Reading a nanobody interface on SMU1, one step at a time

The most distinctive residue at this site is a tryptophan in a loop of the target, the WD40 repeat-containing protein SMU1 from Fungi incertae sedis. In the starting design, a 120-residue nanobody, side chains from CDR1 and CDR2 gather around its ring, while CDR3 lies along a neighboring loop and strand. All the structures and binding effects here are computed, and none is measured.

Target sequence, possibly one domain of the protein: MWDLKTGELLRTFAGHTRGLACVQFDGKTIVSGSSDQLIKVWEADSGQCIQTLRGHKDLVRTLHFTGGRRAVSGSYDQTIKVWDIVSGECTLDLKDVHTSWVFDVQFDTSRIVSTSQDQKIVIWDFSKELHVSDID

Starting nanobody: QVQLQESGGGLVQPGGSLRLSCAASGSLSQVIAMGWYRQTPGNQRELVATISINGNTNYADSLKGRFTISRENAENTVYLQMNSLKPEDTAIYYCKYEDLRGPGDDYDYWGQGTQVTVSS

Co-folded model of the target and the binder:
């Protein structure tokens, strides 16, 4: 984490055992994905790792996190997972959407958009599968 | 400087087999994936097979299970076993290594290609 105005190194976050593929930051919370198959949630000001999200079986290639409690991940294990970053639980697991590596994911209040090596852009409408309290 | 060296190409009769190999040398940061692509004159490179560092494999649907990708665990070497070769498999075969140099900074290295020719 670097100061944009001064170029000063403010903090180093250590805990992943392999290289990072993706990072998201909302000003307070950092969410990182790695080739170690893990997603980690960090408090930016303290540097504390406050969650480790387990479940992916390959590189966590992409993350989408805009604040709040929900993050979405895409992996070379061909799955897309939705997480509650406070509890650490995987709240949705999309296993049969793509037939190859997931390259990118984004989400809004009701939809996930993903891309893959299978040469598809997929839109998943999950408004019918979510509790109202789980929508950001 | 990263260098990829393909080998194992050549001329083969229909129904025959070839084993391609690709070895990487130089300053790789962390290889997360390897693959094989092929190209015929006037066409784009097409996916043949990929393998992740964790062993996840993907194949082009059109190959109908005739090809197998594998890697050496201790070395940056990837193989393509090609069985039941057909004239339409004639192409230049390229290896690709995906190197993770940082968050959002992955880079693809390509080999020079090896010619595979299946006689008719």
């Amino acid at each position: 984490m670097w100061d944009l105005k001064t170029g000063e190194l403010l903090r180093t976050f250590a805990g992943h055992t392999r290289g990072l593929a993706c990072v998201q930051f909302d000003g307070k919370t950092i969410v990182s994905g790695s080739s170690d198959q893990l997603i980690k949630v960090w408090e930016a000001d303290s540097g504390q790792c406050i969650q480790t999200l387990r479940g992916h079986k390959d590189l966590v290639r992409t993350l989408h996190f805009t604040g709040g409690r929900r993050a979405v991940s895409g992996s070379y294990d061909q799955t897309i997972k939705v997480w509650d970053i406070v509890s650490g639980e995987c709240t949705l697991d999309l296993k049969d959407v793509h037939t190859s590596w997931v390259f990118d994911v984004q989400f809004d209040t009701s939809r996930i958009v993903s891309t893959s090596q299978d040469q598809k852009i997929v839109i998943w409408d999950f408004s019918k599968e979510l509790h109202v309290s789980d929508i950001d | 400087q990263v260098q990829l060296q393909e080998s194992g190409g050549g001329l083969v009769q229909p129904g025959g087999s070839l084993r391609l190999s690709c070895a990487a040398s130089g300053s790789l940061s962390q290889v997360i994936a390897m693959g094989w692509y092929r190209q015929t004159p006037g066409n784009q490179r097409e996916l043949v097979a990929t393998i992740s560092i964790n062993g996840n494999t993907n194949y082009a649907d059109s190959l109908k299970g005739r090809f197998t990708i594998s890697r050496e665990n201790a070395e940056n070497t990837v193989y393509l076993q090609m069985n039941s070769l057909k004239p339409e498999d004639t192409a230049i075969y390229y290896c690709k290594y995906e190197d993770l140099r940082g968050p959002g900074d992955d880079y693809d290295y390509w080999g020079q290609g090896t010619q595979v020719t299946v006689s008719s």

Numbering runs sequentially along each chain rather than following an antibody scheme, and the tryptophan is the target's W101. Each step is made on the current lead, meaning the best design so far, and compared with it.

Step 1 is P103L in CDR3, and its predicted consequence for complex formation is a loss. The proline rests against the target's L20 and C22, whereas the leucine variant cannot be placed reliably on the target. Proline may hold the loop in a useful shape, or leucine may fit poorly here. The starting design remains the lead.

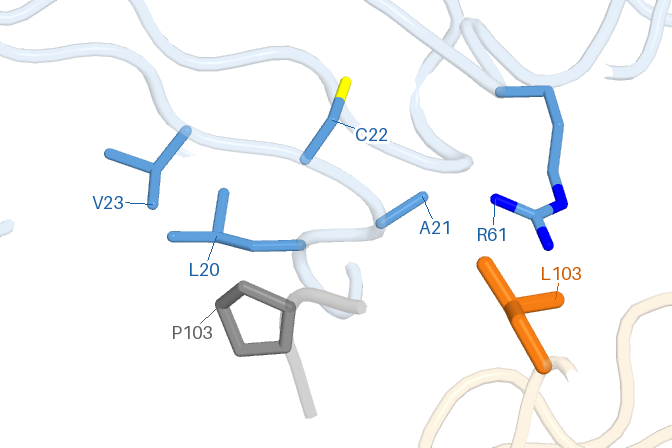
P103L laid onto the earlier pose near the target's L20, C22 and V23, with the old side chain gray, the new one orange and target residues blue. Only one of the repeated predictions is pictured each time, with dashes for its possible hydrogen bonds; the description keeps to bonds found in a majority of the models.

After step 2, Q30H in CDR1, the binder is predicted to hold on about as tightly as the current lead. The glutamine lies against the target's R18 and hydrogen bonds to S35 and the G19 backbone. Histidine keeps none of this, and the CDR3 contacts shift too. Those neutral hydrogen bonds may be worth little, since water could satisfy the same groups. The lead stays.

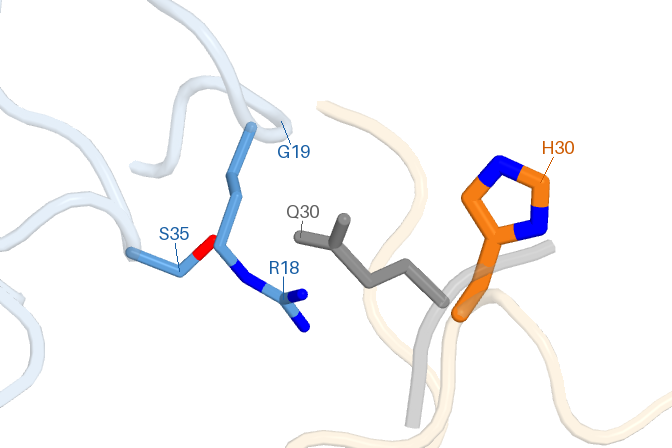
Q30H beside the target's R18, G19 and S35.

For step 3, S52H/L100I, the predicted binding verdict is much worse. The binder's S52 hydrogen bonds to the target's D58 and touches W101, while its L100 covers G19, L20 and A21. The variant has no dependable bound arrangement. A ring replacing a small serine could crowd CDR2, but isoleucine's different branching could matter too. Neither is kept.

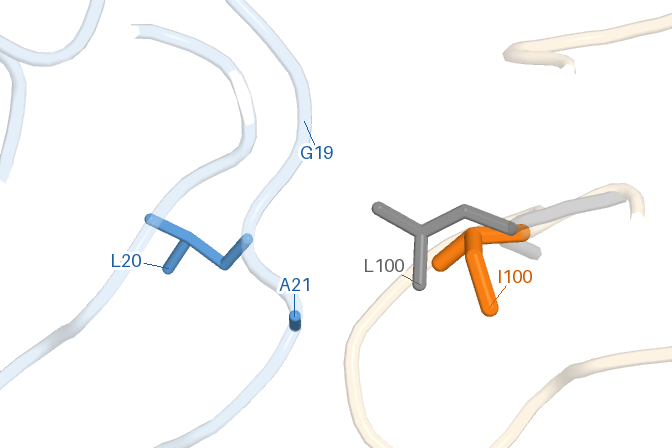
L100I laid onto the earlier pose, near the target's G19, L20 and A21.

Step 4, Q30L/T50H, brings a large predicted loss. Leucine cannot make the side-chain hydrogen bonds of the binder's Q30, and histidine puts a rigid ring where T50 meets the target's W101 and hydrogen bonds to Q117. Where this variant would sit is uncertain. The tolerance seen in step 2 casts some suspicion on T50H, but the pair is never separated, and both are dropped.

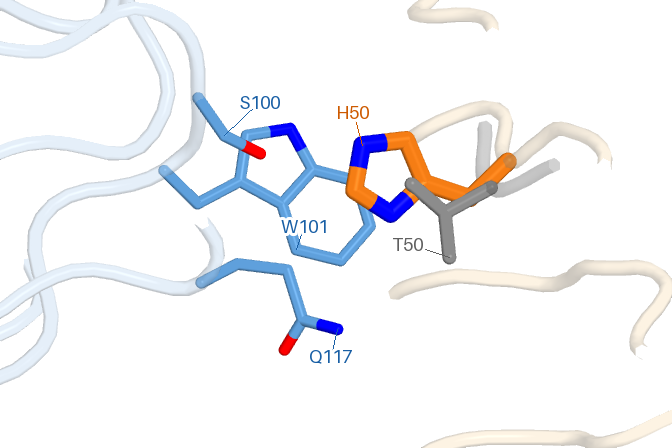
T50H with the target's S100, W101 and Q117.

After step 5, N54G/N58H in CDR2, the binder is expected to grip more tightly than the current lead. N54 only leans on the target's D58, whereas G54 hydrogen bonds to it through the backbone. Glycine's freedom may help the turn approach the carboxylate. The binder's H58 keeps the asparagine's hydrogen bond to the target's S100 but gives up Q78 and W101. Nearby, the binder's S52 picks up the target's Y76, and L47 leaves Q117. Both substitutions go forward in the new lead.

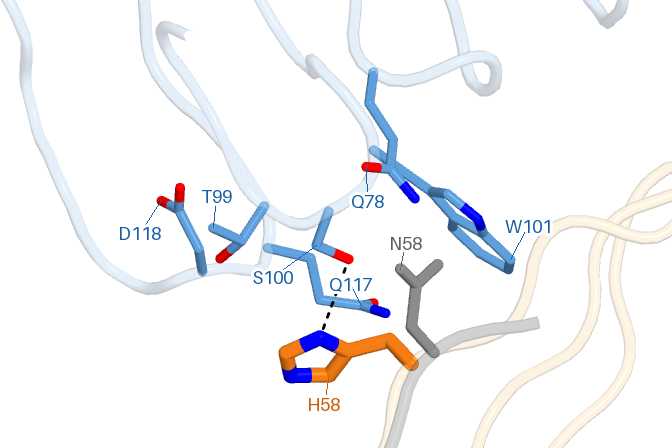
N58H among the target's Q78, S100, W101 and Q117.

Step 6 is S52L, and predicted binding worsens sharply. The serine sits against the target's Y76 and W101 with its hydroxyl bonded to D58, and leucine leaves the complex without a convincing pose. This single substitution suggests a tight spot that needs a small polar side chain, which also fits step 3. Serine stays.

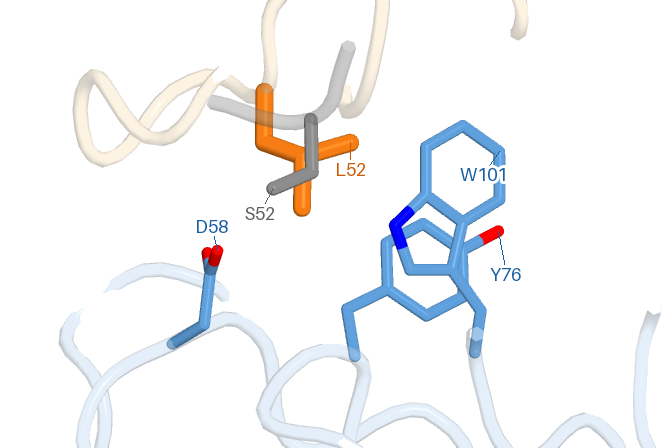
S52L next to the target's D58, Y76 and W101.

Step 7, the reversion H58N, makes no real difference to predicted complex formation. Either side chain touches the target's S100 and hydrogen bonds to it. This variant is the starting design with only N54G added, so the glycine probably accounts for most of the gain in step 5. The lead keeps H58.

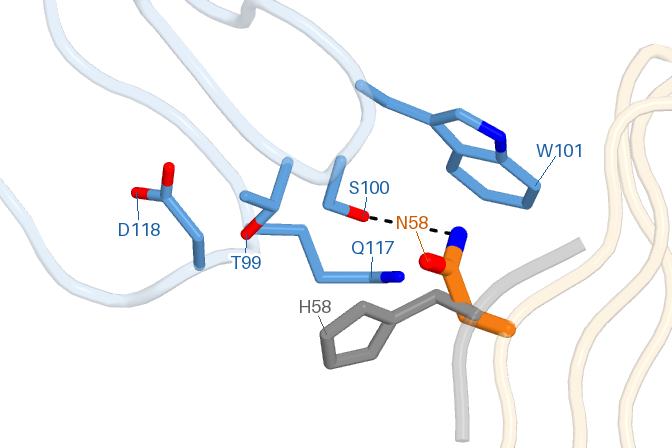
H58N facing the target's S100, W101 and Q117.

With N56I in step 8, the modelled hold on the target is about the same as the current lead's. Isoleucine loses the asparagine's hydrogen bond to the target's D58 but nestles against D58, Q78 and W101, and the backbone hydrogen bond to W101 survives. The added packing plausibly offsets the lost polar contact. N56 is retained.

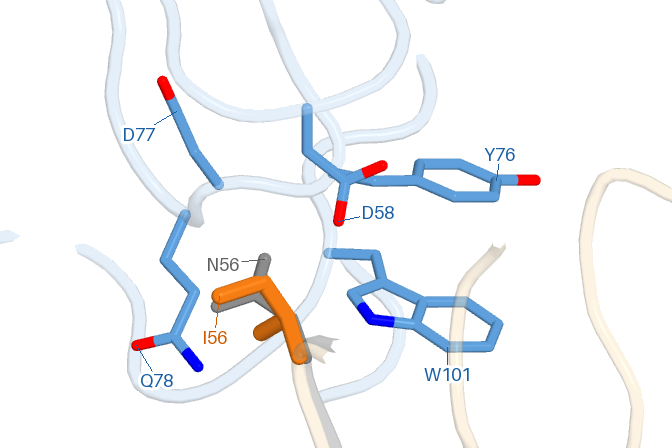
N56I near the target's D58, Q78 and W101.

The predicted verdict on step 9, D106E in CDR3, is steady. Both acids form a salt bridge with the target's R61, whose long side chain can presumably adjust to the extra methylene. With no acid-free variant, the value of the bridge itself is unknown. The lead keeps D106.

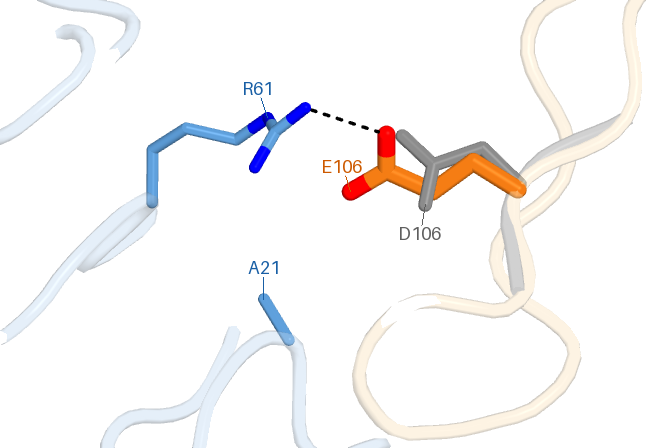
D106E with the target's R61 and A21.

Step 10, Q30G/H58N, leaves predicted complex formation about where it is. Glycine abandons the glutamine's contacts with the target's R18, G19 and S35, though the binder's V31 gains a backbone hydrogen bond to R18. N58 still bonds to the target's S100. Hydrogen bonds from the binder's T50, E98 and G104 also disappear without an evident net cost, so contacts alone explain this poorly. The lead is unchanged.

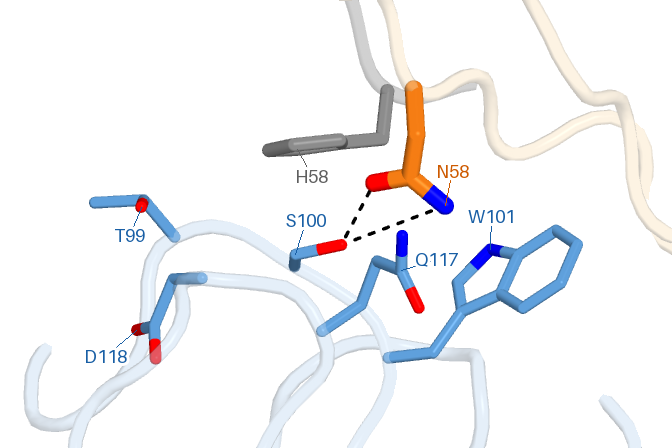
H58N, made together with Q30G, beside the target's S100 and Q117.

After step 11, Q30D, the binder is predicted to hold on more tightly than the current lead. Aspartate preserves the hydrogen bonds to the target's S35 and G19 backbone and adds a salt bridge with R18. The binder's I53 also reaches R18, while G104 loses its backbone bond to A21. Since glutamine, histidine and glycine perform alike here, the negative charge is the likely source of the gain. D30 joins the lead.

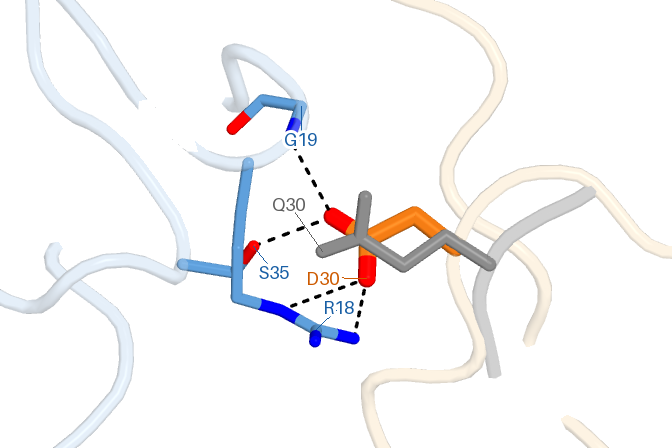
Q30D with the target's R18, G19 and S35.

For step 12, T50K, predicted binding improves. In the current lead, the threonine touches only the target's W101. Lysine keeps that contact and extends to Q117, lying against it and forming a hydrogen bond, although the binder's E98 loses its bond to the target's Y76. A slim, flexible chain can probably run along the tryptophan and deliver a polar tip beyond it, which the histidine of step 4 may not manage. K50 is carried forward.

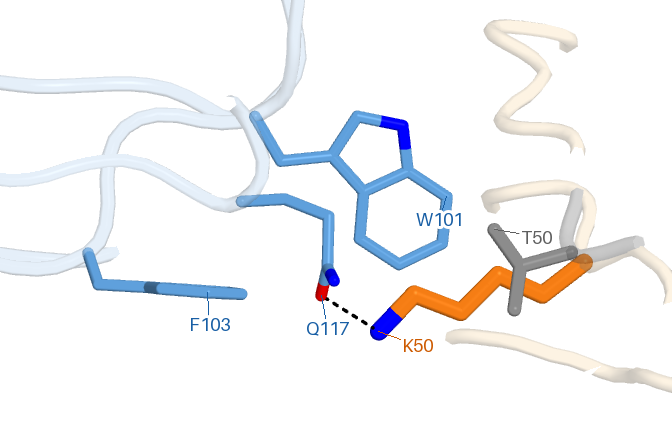
T50K among the target's W101, F103 and Q117.

Step 13 is G104R in CDR3, with no appreciable predicted effect on complex formation. Glycine only grazes the target's A21, and arginine restores the backbone-to-backbone hydrogen bond there. Its long side chain finds no partner, which may be why nothing is gained. G104 stays.

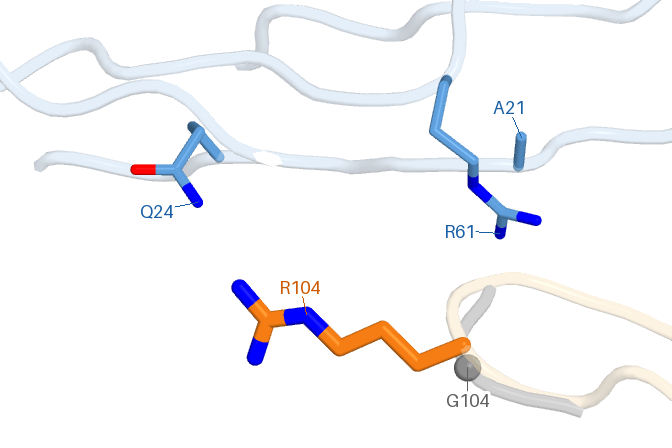
G104R near the target's A21, Q24 and R61.

After step 14, Y107I, the binder's expected grip roughly matches the current lead's. Neither residue makes a lasting contact with the target, so this CDR3 position appears to lie outside the interface. The tyrosine remains.

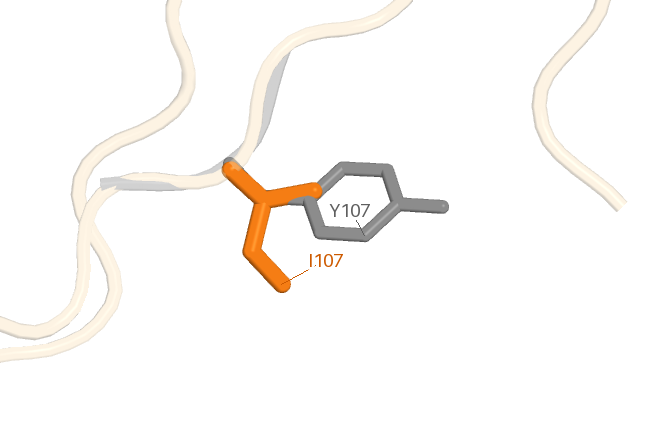
Y107I, with no target residue close enough to be drawn.

The predicted verdict on step 15, A33V/G104R, is far worse. The binder's A33 touches the target's W101, and valine reaches Y76 as well, while R104 loses touch with A21. CDR1 rearranges: V31 moves onto the target's G19 and L20, I32 leaves L59, and D30 loses its R18 salt bridge and swaps its side-chain bond to S35 for a backbone one. G104R alone is neutral, so valine is the likely cause, perhaps by wedging the loop out of position. Neither is kept.

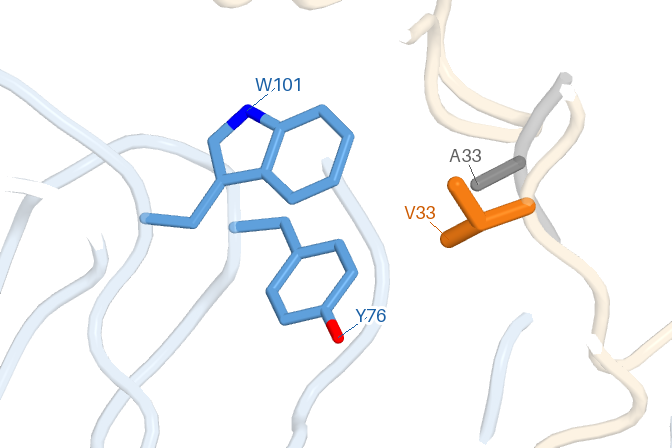
A33V against the target's Y76 and W101.

Step 16, N56M/L100G, produces a large predicted loss in complex formation. Methionine spreads over the target's D58, D77, Q78 and W101 but loses both hydrogen bonds made by N56. Glycine barely reaches the target's L20, where leucine covers G19 through A21. The binder's P103 also lifts off L20 and C22, and D30 no longer lies against R18. Since position 56 tolerates isoleucine, removing the leucine is the stronger suspect, though neither substitution is tested alone. Both are dropped.

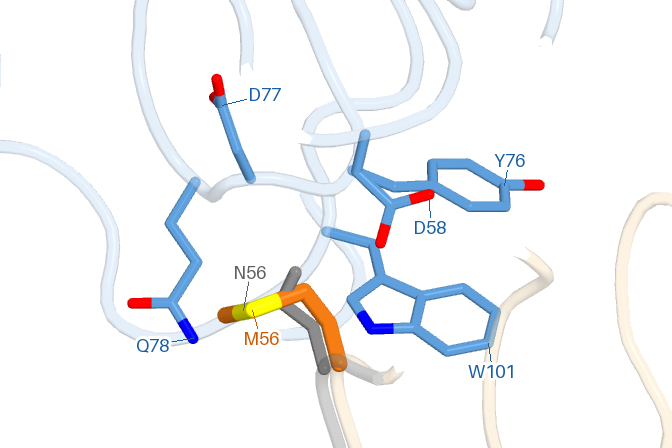
N56M with the target's D58, D77, Q78 and W101.

The best design overall is the lead from step 12, carrying Q30D/T50K/N54G/N58H. It is predicted to bind far better than the start, although its modelled interface is only moderately certain.

Final nanobody: QVQLQESGGGLVQPGGSLRLSCAASGSLSDVIAMGWYRQTPGNQRELVAKISIGGNTHYADSLKGRFTISRENAENTVYLQMNSLKPEDTAIYYCKYEDLRGPGDDYDYWGQGTQVTVSS

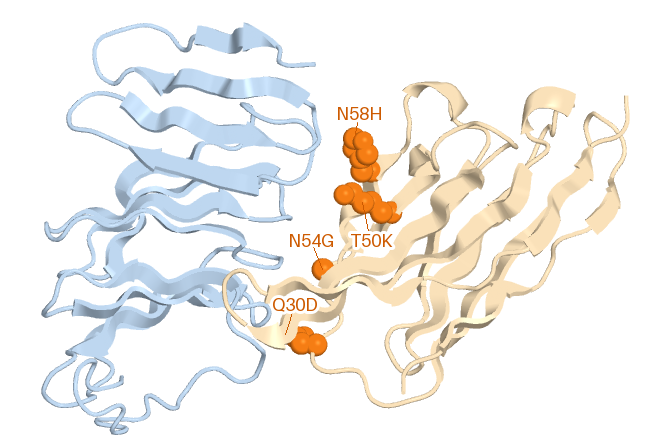
The whole final complex, with the target pale blue, the binder pale orange and the side chains that differ from the start as orange spheres.

For this target, the predictions favor small binder residues close to W101, namely alanine at 33 and serine at 52, with a lysine at 50 reaching past the ring to Q117. They favor glycine at 54, offering its backbone to the target's D58, and aspartate at 30, pairing with R18. In CDR3, they support keeping P103 and probably L100 over the target's G19 to V23 stretch, while either acid at 106 pairs with R61. There is latitude at binder positions 56 (asparagine or isoleucine), 58 (histidine or asparagine), 104 and 107. The changes to avoid are added bulk at 52 and leucine at 103 and, on the weaker evidence of paired substitutions, valine at 33, histidine at 50 and glycine at 100.